Antibody Fv substitutions against an Acinetobacter phage tail assembly protein

The site on this Acinetobacter phage tail assembly protein posed a mixed chemical problem. Its largely helical surface set methionine, leucine, valine and phenylalanine side chains among glutamates and glutamines, so a binder had to cover nonpolar patches while accommodating the polar groups beside them. All structures and binding effects here were computed, with each outcome reflecting how a structure prediction model rated the interface.

Target sequence, possibly one domain of the protein: MTVAELPEYIVECAEGYKISLNKPITIDSASVQVLTMREPTVQDMLVAEMQAKGQSEANQEIAMFANLCSVAPDNIKGATLKDYRRIQEAFKLFTA

Starting Fv: VH: QVQLVQSGAEVKKPGSSVKVSCKASGGSFRRLILSWVRQAPGQGLEWMGSIYRLFKMINYAQKFQGRVTITADESTSTAYMELSSLRSEDTAVYYCARLEISGFQHWGQGTLVTVSS VL: DIQMTQSPSSVSASVGDRVTITCRASQGVSSYLNWYQQKPGKAPKLLIYAASKLQSGVPSRFSGSGSGTDFTLTISSLQPEDFATYYCQQNGYNVTFGQGTKVEIK

Predicted starting complex, target first:
């Protein structure tokens, strides 16, 4: 895998990547500006498939991101579209 | 409900490559997690790798890293496994199987690949 | 890759016997451990998933237990159709199978 230059809002860390959001989201009454996405495992792929059974592909992707960032799916759905794309960019770094 | 149908048996010479196909029906191909598992005569099951089409992710077993390539063609709902630099010990039945949280419930019929001089 | 070691490699048993097969993982796999039965010339059949959950259509004489690194498959009263090879398989980090345990008629 070739490591590409990281966007300013993505920083590599020990667990995976930290993602700075353009607009904070609310998680359990706290304002959260940064998500930490850990490296996915086979189990993560399987859990997302199960959680989104009978739902859209978009909901399966959201379930995956929620699990990797240790938040609820509704927290991911609360992100702006711009910030959702930042989350997608971070995930792609594990699949490059 | 998901059905997996594999290509037919092949006889190959050492040093060559083999490409086995697995056509999926009865579900959304893009959402399936498809795996390749082989079994040499009288031996146990060996996982070779899995493809996660929705997430554009592939995992390979360490033993096969560098020799196995797993691909998929969405237009034909077909996954492929290519094993290169074949040796006699690669003689085996090659299965494709769907991986779910509850394990491997759906298996193809198997494809015998024989590697002989 | 996580190594899965089964014991015993084979067992000779009579109909009605209680058969116990163990599986040890080289690292913890939580409860992400499945058990399969395979008869000659056929693809494996799922028996137990998530260490202890019985797959639909599988007789209740099959049971699974364990977590972490040590797992057990038990057949409480062996039937003629149970003579087969049994495999454990983990899917916590990636996927690996145990080497198999052959259950033979005594």
């Amino acid at each position: 895998m070739t490591v590409a230059e990281l966007p300013e809002y993505i920083v590599e860390c020990a667990e995976g990547y930290k993602i700075s959001l353009n607009k904070p989201i609310t998680i359990d009454s706290a304002s959260v500006q940064v998500l930490t996405m850990r490296e996915p495992t086979v189990q993560d792929m399987l859990v997302a498939e199960m959680q989104a059974k009978g739902q859209s592909e978009a909901n399966q992707e959201i379930a995956m991101f929620a699990n990797l960032c240790s938040v609820a799916p509704d927290n991911i759905k609360g992100a702006t579209l711009k910030d959702y794309r930042r989350i997608q960019e971070a995930f792609k770094l594990f699949t490059a | 409900q998901v059905q997996l149908v594999q290509s037919g048996a092949e006889v190959k010479k050492p040093g060559s490559s083999v490409k086995v196909s697995c056509k999926a029906s009865g579900g959304s191909f893009r959402r399936l997690i498809l795996s390749w598992v082989r079994q040499a005569p009288g031996q146990g099951l060996e996982w070779m790798g899995s493809i996660y089409r929705l997430f554009k992710m592939i995992n390979y077993a360490q033993k096969f890293q560098g020799r196995v390539t797993i691909t998929a063609d969405e237009s034909t709902s077909t996954a492929y496994m290519e094993l290169s630099s074949l040796r006699s010990e690669d003689t085996a039945v090659y299965y494709c199987a769907r991986l779910e949280i509850s394990g491997f419930q759906h298996w193809g019929q198997g494809t015998l690949v024989t590697v002989s001089s | 890759d996580i190594q899965m070691t089964q014991s015993p490699s084979s067992v000779s048993a009579s109909v009605g016997d209680r058969v116990t097969i163990t599986c040890r993982a080289s690292q913890g796999v939580s409860s992400y451990l499945n058990w399969y039965q395979q008869k000659p010339g056929k693809a494996p059949k799922l028996l137990i998933y998530a260490a202890s959950k019985l797959q639909s259509g599988v007789p209740s004489r099959f049971s699974g237990s364990g977590s972490g690194t040590d797992f057990t498959l038990t057949i409480s009263s062996l039937q003629p159709e149970d003579f087969a090879t049994y495999y454990c398989q983990q899917n916590g980090y990636n996927v690996t199978f145990g080497q198999g345990t052959k259950v033979e008629i005594k």

Numbering runs sequentially along each chain, without an antibody numbering scheme. Binder residues carry VH or VL, and unlabelled residues belong to the target. Each variant was made from the current lead, initially the starting Fv, and compared with it.

The first variant, VH E100W, replaced a CDR-H3 glutamate that only grazed Leu46 and Glu49. It was predicted to impair binding severely. The model could not place the complex reliably, so the reason was uncertain, but a broad, rigid indole may not have fitted there. The starting Fv remained the current lead.

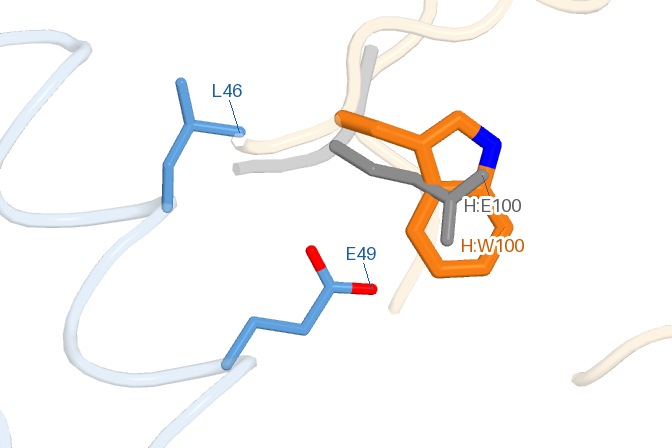
VH E100W beside Leu46 and Glu49, with the old side chain gray, the new one orange and target residues blue. Here and below, any dashes link polar atoms that lie close in one sampled model; the text follows the consensus of the predictions, so the two can differ.

VH L54R+K56R changed CDR-H2, where VH Leu54 rested against Glu57 and Gln60 and VH Lys56 brushed Thr95. The pair was far superior by the score and became the current lead. VH Arg54 kept the Glu57 contact and hydrogen-bonded to its backbone and to Gln60, while VH Arg56 made a backbone-to-backbone hydrogen bond with Ala96. VH Ile33 also reached Leu46 and Glu49, although VH Arg31 lost some contacts. Hydrogen-bond donors plausibly suited this polar patch, but neither substitution could be credited alone.

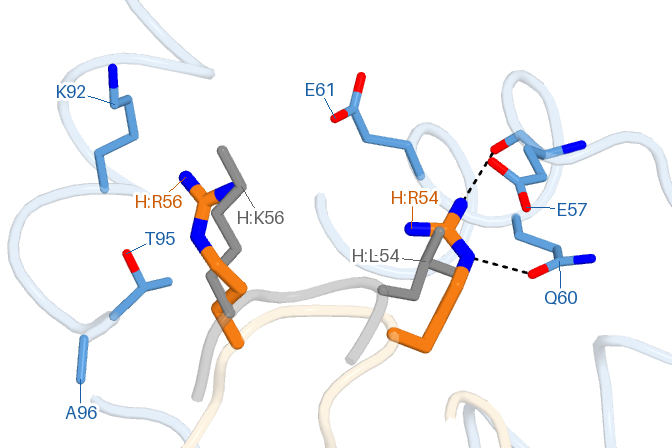
VH L54R+K56R with Glu57, Gln60, Glu61, Thr95 and Ala96.

Next came VH R54S + VL N94W. VH Arg54 had engaged Glu57 and Gln60, and VL Asn94 had lain against Val42, hydrogen-bonding to its backbone. Predicted binding was greatly impaired, and the variant was dropped. No dependable pose emerged. Serine may have been too short to replace arginine, tryptophan may have crowded Val42, or both.

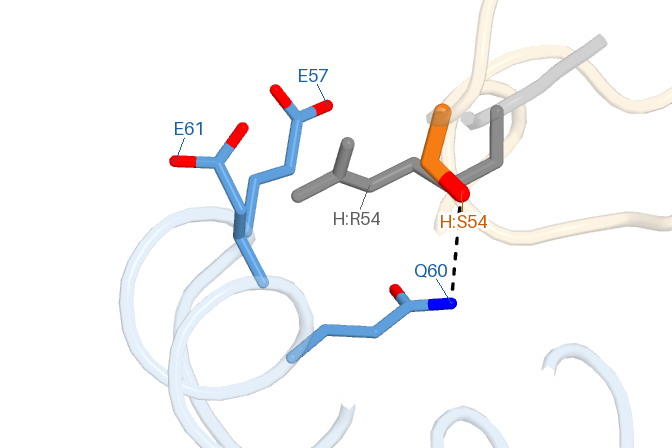
The VH R54S substitution near Glu57, Gln60 and Glu61.

VL N91L+N94K exchanged the CDR-L3 asparagines. VL Asn91 had hydrogen-bonded to Gln43 and touched Leu46, while VL Asn94 held the Val42 backbone. This pair was far inferior by the score and was discarded. The model gave no trustworthy arrangement, so losing the amide hydrogen bonds was only a possible cause, and the two effects could not be separated.

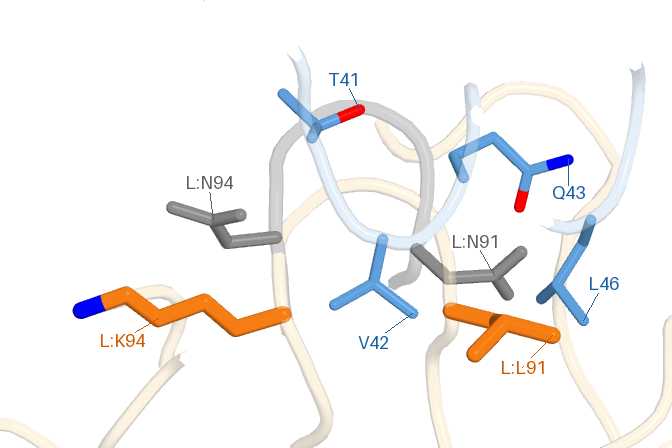
VL N91L+N94K with Thr41, Val42, Gln43 and Leu46.

VH I101T altered an isoleucine lying against Leu46. It was predicted to impair binding and was not kept. Threonine still touched Leu46, but its smaller, more polar side chain probably covered that hydrocarbon surface less well.

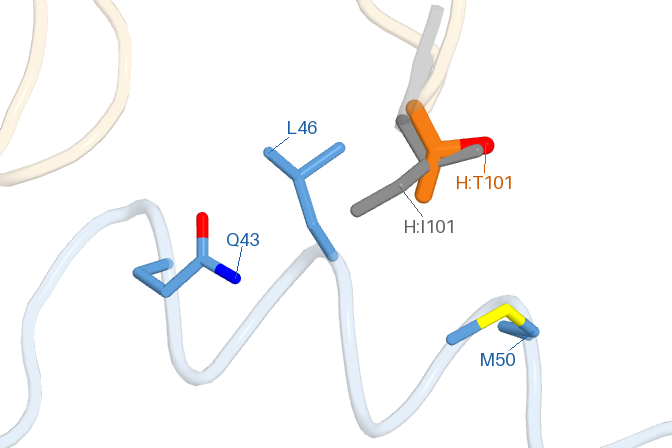
VH I101T near Gln43, Leu46 and Met50.

In VL Y93P, proline replaced a tyrosine that leaned on Thr41. The score put it far below the current lead, which stayed. The pose shifted, with proline now meeting Glu39. Some new contacts formed, but VH Ile33 left Met45 and Glu49, and VH Trp47 left Val42. Proline restricts the backbone and lacks an amide hydrogen, so it may have distorted how this loop met the target.

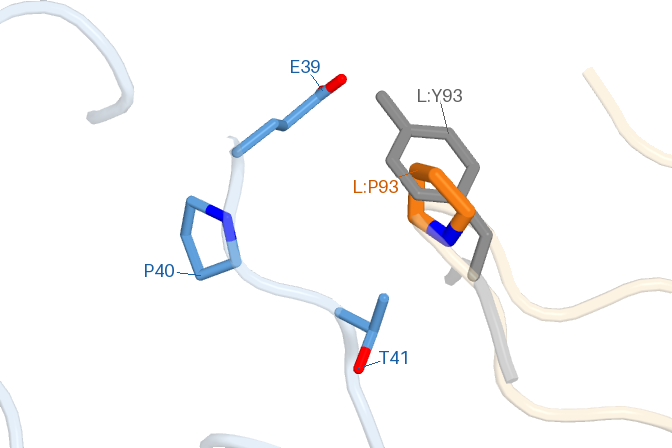
VL Y93P near Glu39, Pro40 and Thr41, with the old binder laid onto the new pose.

VH R31D reversed the charge of a residue making only marginal contact with Glu49, Ala52 and Lys53. The variant was inferior by the score and was set aside. Aspartate just skimmed Glu49. VH Arg54 traded its hydrogen bond to the Glu57 backbone for a salt bridge, and VH Phe55 lost Glu61. Repulsion from nearby glutamates was a reasonable explanation, since charges act beyond direct contact.

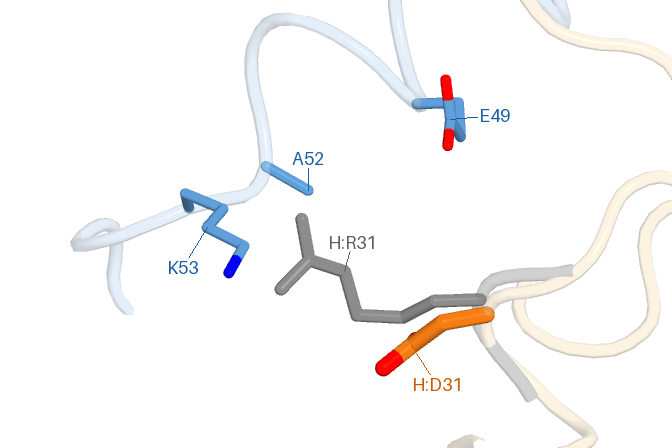
VH R31D with Glu49, Ala52 and Lys53.

VH Y52R swapped out a ring that lay against Met45 and Glu49. It was predicted to impair binding heavily and went no further. The complex could not be modelled with confidence. Although arginine might seem a natural partner for Glu49, the flat aromatic surface over Met45 probably mattered more.

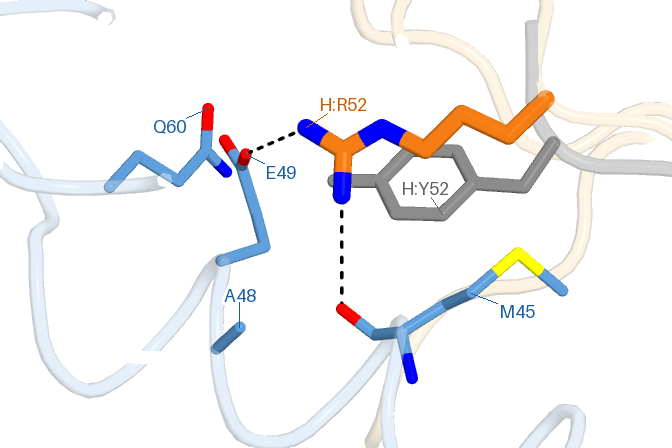
VH Y52R among Met45, Ala48, Glu49 and Gln60.

VH I33T changed an isoleucine spanning Met45, Leu46 and Glu49. The result was markedly inferior by the score, leaving the current lead in place. No reliable structure came out. Threonine kept the branched shape but lost bulk and added a hydroxyl, probably a poor trade beside methionine and leucine.

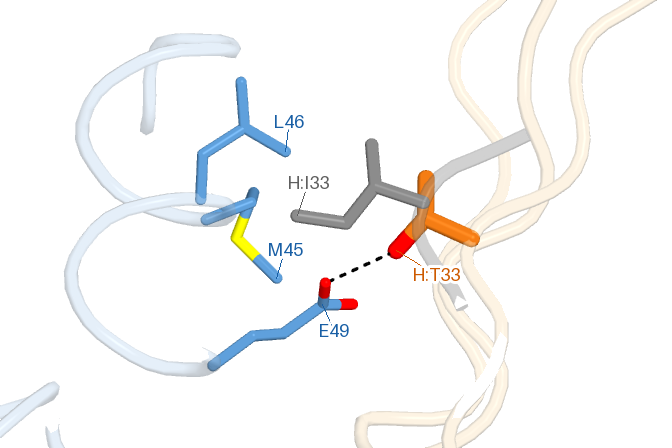
VH I33T facing Met45, Leu46 and Glu49.

VH R54F + VL N94L put hydrophobic residues in place of the arginine bonded to Glu57 and Gln60 and the asparagine bonded to Val42. It was predicted to impair binding greatly and was not carried forward. Phenylalanine contacted Glu57, Gln60 and Glu61 without hydrogen bonds, and leucine scarcely reached Val42. VH Arg31 picked up hydrogen bonds to Gln60 and the Gln55 backbone, but VH Ile33 and VH Tyr52 lost Glu49. The lost polar bonds probably contributed, though neither substitution was isolated.

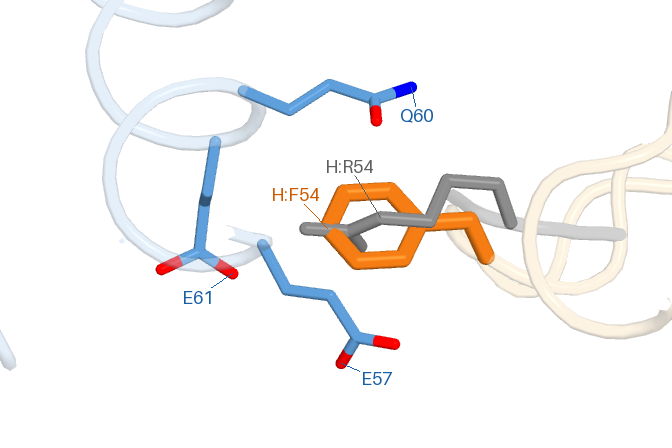
The VH R54F substitution with Glu57, Gln60 and Glu61.

VH I101R returned to the isoleucine on Leu46. By the score it was far inferior, and the isoleucine stayed. Arginine reached both Leu46 and Met50, while neighboring contacts rearranged and VL Asn91 lost Leu46. It found no salt bridge, so the likely cost was an unpaired charge on a nonpolar patch, consistent with the threonine result.

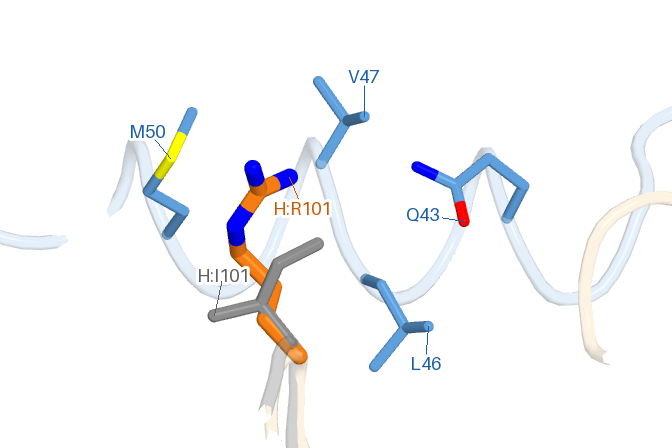
VH I101R with Gln43, Leu46, Val47 and Met50.

VH E100R replaced the glutamate that by then only brushed Leu46. This was predicted to improve binding greatly, and it became the current lead. VH Arg100 formed a salt bridge with Glu49. Elsewhere, VH Arg54 gained one with Glu57 and VH Arg56 settled against Thr95. A likely repulsion had become an attraction. Given the tryptophan result, removing the acid was apparently not enough, and a flexible, positive side chain seemed to be what suited the position.

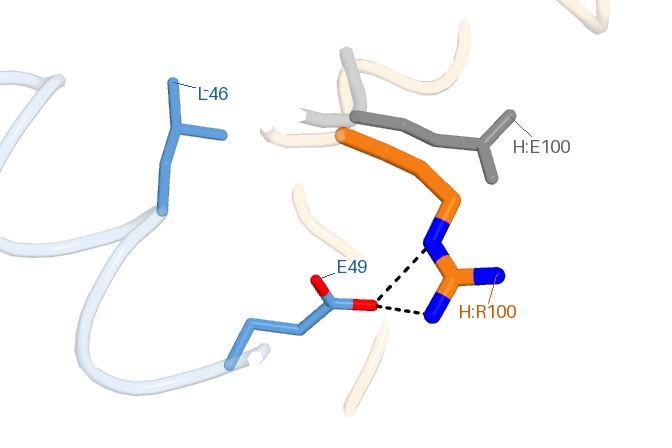
VH E100R beside Leu46 and Glu49.

VH M57L changed a methionine nestled among Pro40, Met45, Met64 and Phe91. It was superior by the score and took over as the current lead. Leucine gave up Met64, kept the others and reached Phe94, while VL Tyr93 gained backbone-to-backbone hydrogen bonds with Val42 and Gln43. A branched, less flexible hydrophobe may have fitted this pocket more snugly.

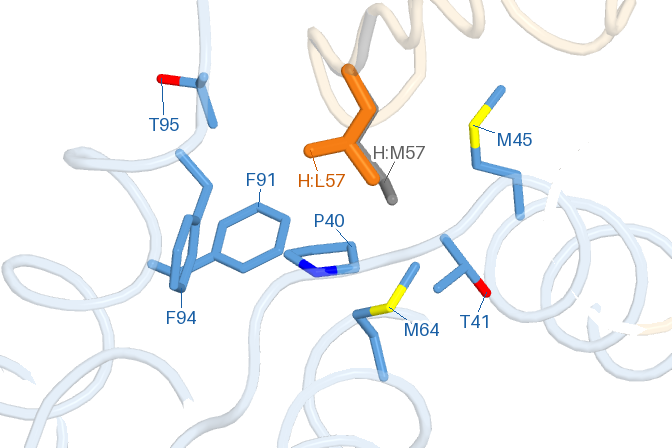
VH M57L among Pro40, Met45, Met64, Phe91 and Phe94.

VH I33G removed the side chain covering Met45, Leu46 and Glu49. Binding was predicted to be severely impaired, and the substitution was rejected. As with threonine, no credible pose was found, suggesting that the position needed isoleucine's nonpolar bulk.

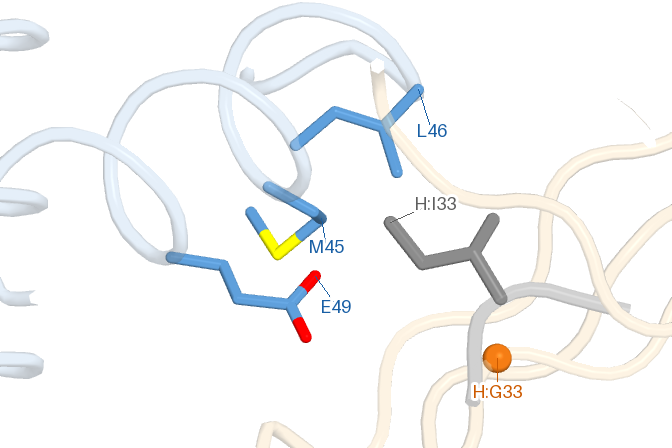
VH I33G with Met45, Leu46 and Glu49.

VL Y32W enlarged a ring that both touched and hydrogen-bonded to Gln43. Predicted binding was essentially unchanged, so tyrosine stayed. Tryptophan kept the contact without the hydrogen bond, while VL Asn91 gained one to Gln43 and VH Ile101 reached Val47. These changes may have offset one another.

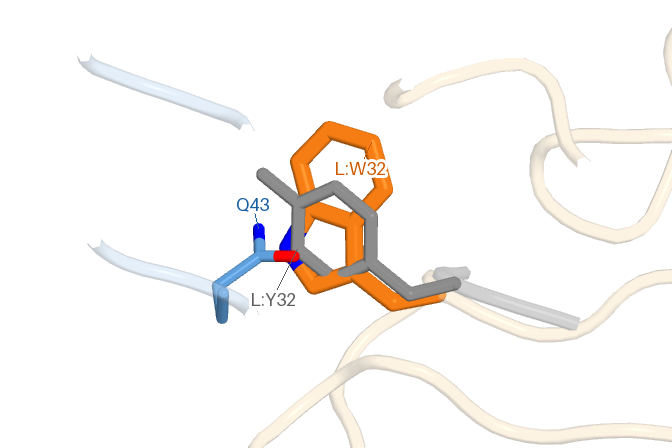
VL Y32W next to Gln43.

VL N91Q lengthened the amide side chain resting on Leu46. It was about level by the score and was not adopted. Glutamine still met Leu46, though VH Ile101 lost that contact and VL Tyr32 lost its hydrogen bond to Gln43. The contacts did not explain why those losses cost so little.

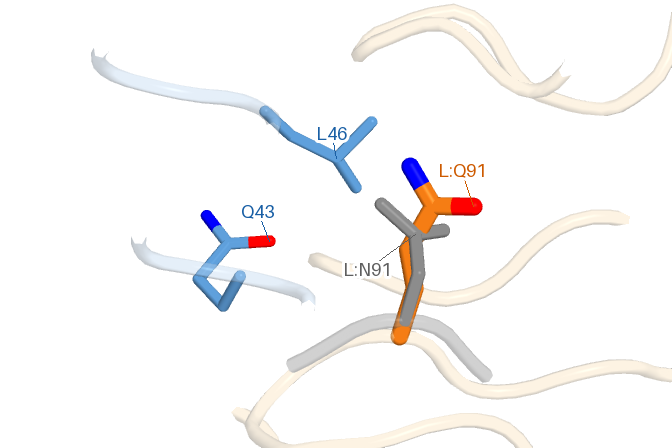
VL N91Q with Gln43 and Leu46.

VL Y93H altered the residue whose backbone hydrogen-bonded to Val42 and Gln43. The score was comparable, and the current lead stood. Histidine preserved those bonds, and VH Ile58 gained contact with Ala96. Alongside the proline result, this suggested that backbone geometry mattered more than the particular ring.

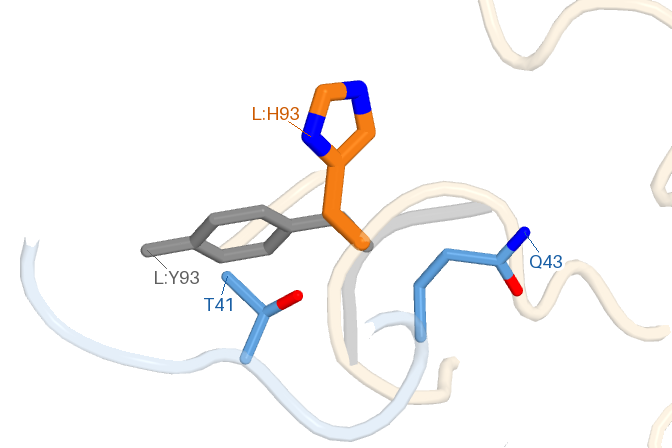
VL Y93H near Thr41 and Gln43.

The best design overall carried VH L54R+K56R+M57L+E100R. It was far superior to the starting Fv by the score, with a confidently predicted interface.

Final Fv: VH: QVQLVQSGAEVKKPGSSVKVSCKASGGSFRRLILSWVRQAPGQGLEWMGSIYRRFRLINYAQKFQGRVTITADESTSTAYMELSSLRSEDTAVYYCARLRISGFQHWGQGTLVTVSS VL: DIQMTQSPSSVSASVGDRVTITCRASQGVSSYLNWYQQKPGKAPKLLIYAASKLQSGVPSRFSGSGSGTDFTLTISSLQPEDFATYYCQQNGYNVTFGQGTKVEIK

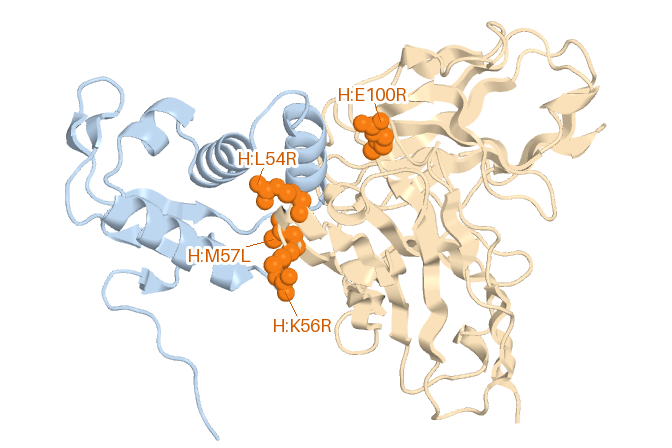
The final complex, with the target pale blue, the binder pale orange and side chains that differ from the start as orange spheres.

The predictions favored a hydrophobic center flanked by positive charge. VH Ile33 and VH Tyr52 covered Met45 and its neighbors, VH Leu99 and VH Ile101 covered Leu46, and VH Phe55 and VH Leu57 lay against the patch around Phe91. Substantial nonpolar or aromatic side chains suited this center, while shrinking or charging them at VH 33, 52 or 101 was disfavored.

The glutamates were best met by arginines, with VH Arg98 and VH Arg100 at Glu49 and VH Arg30, VH Arg31 and VH Arg54 at Glu57. The support was clearest at VH 100, since VH 54 and VH 56 changed only in combinations. The predictions argued against an acid at VH 31 or VH 100, and against tryptophan at the latter.

At Val42 and Gln43, they favored preserving the light chain's hydrogen bonds to the target backbone. Similar residues were tolerated at VL 32, 91 and 93, but proline at VL 93 was one to avoid. VL Asn94 looked worth keeping, although every variant that replaced it also carried another substitution.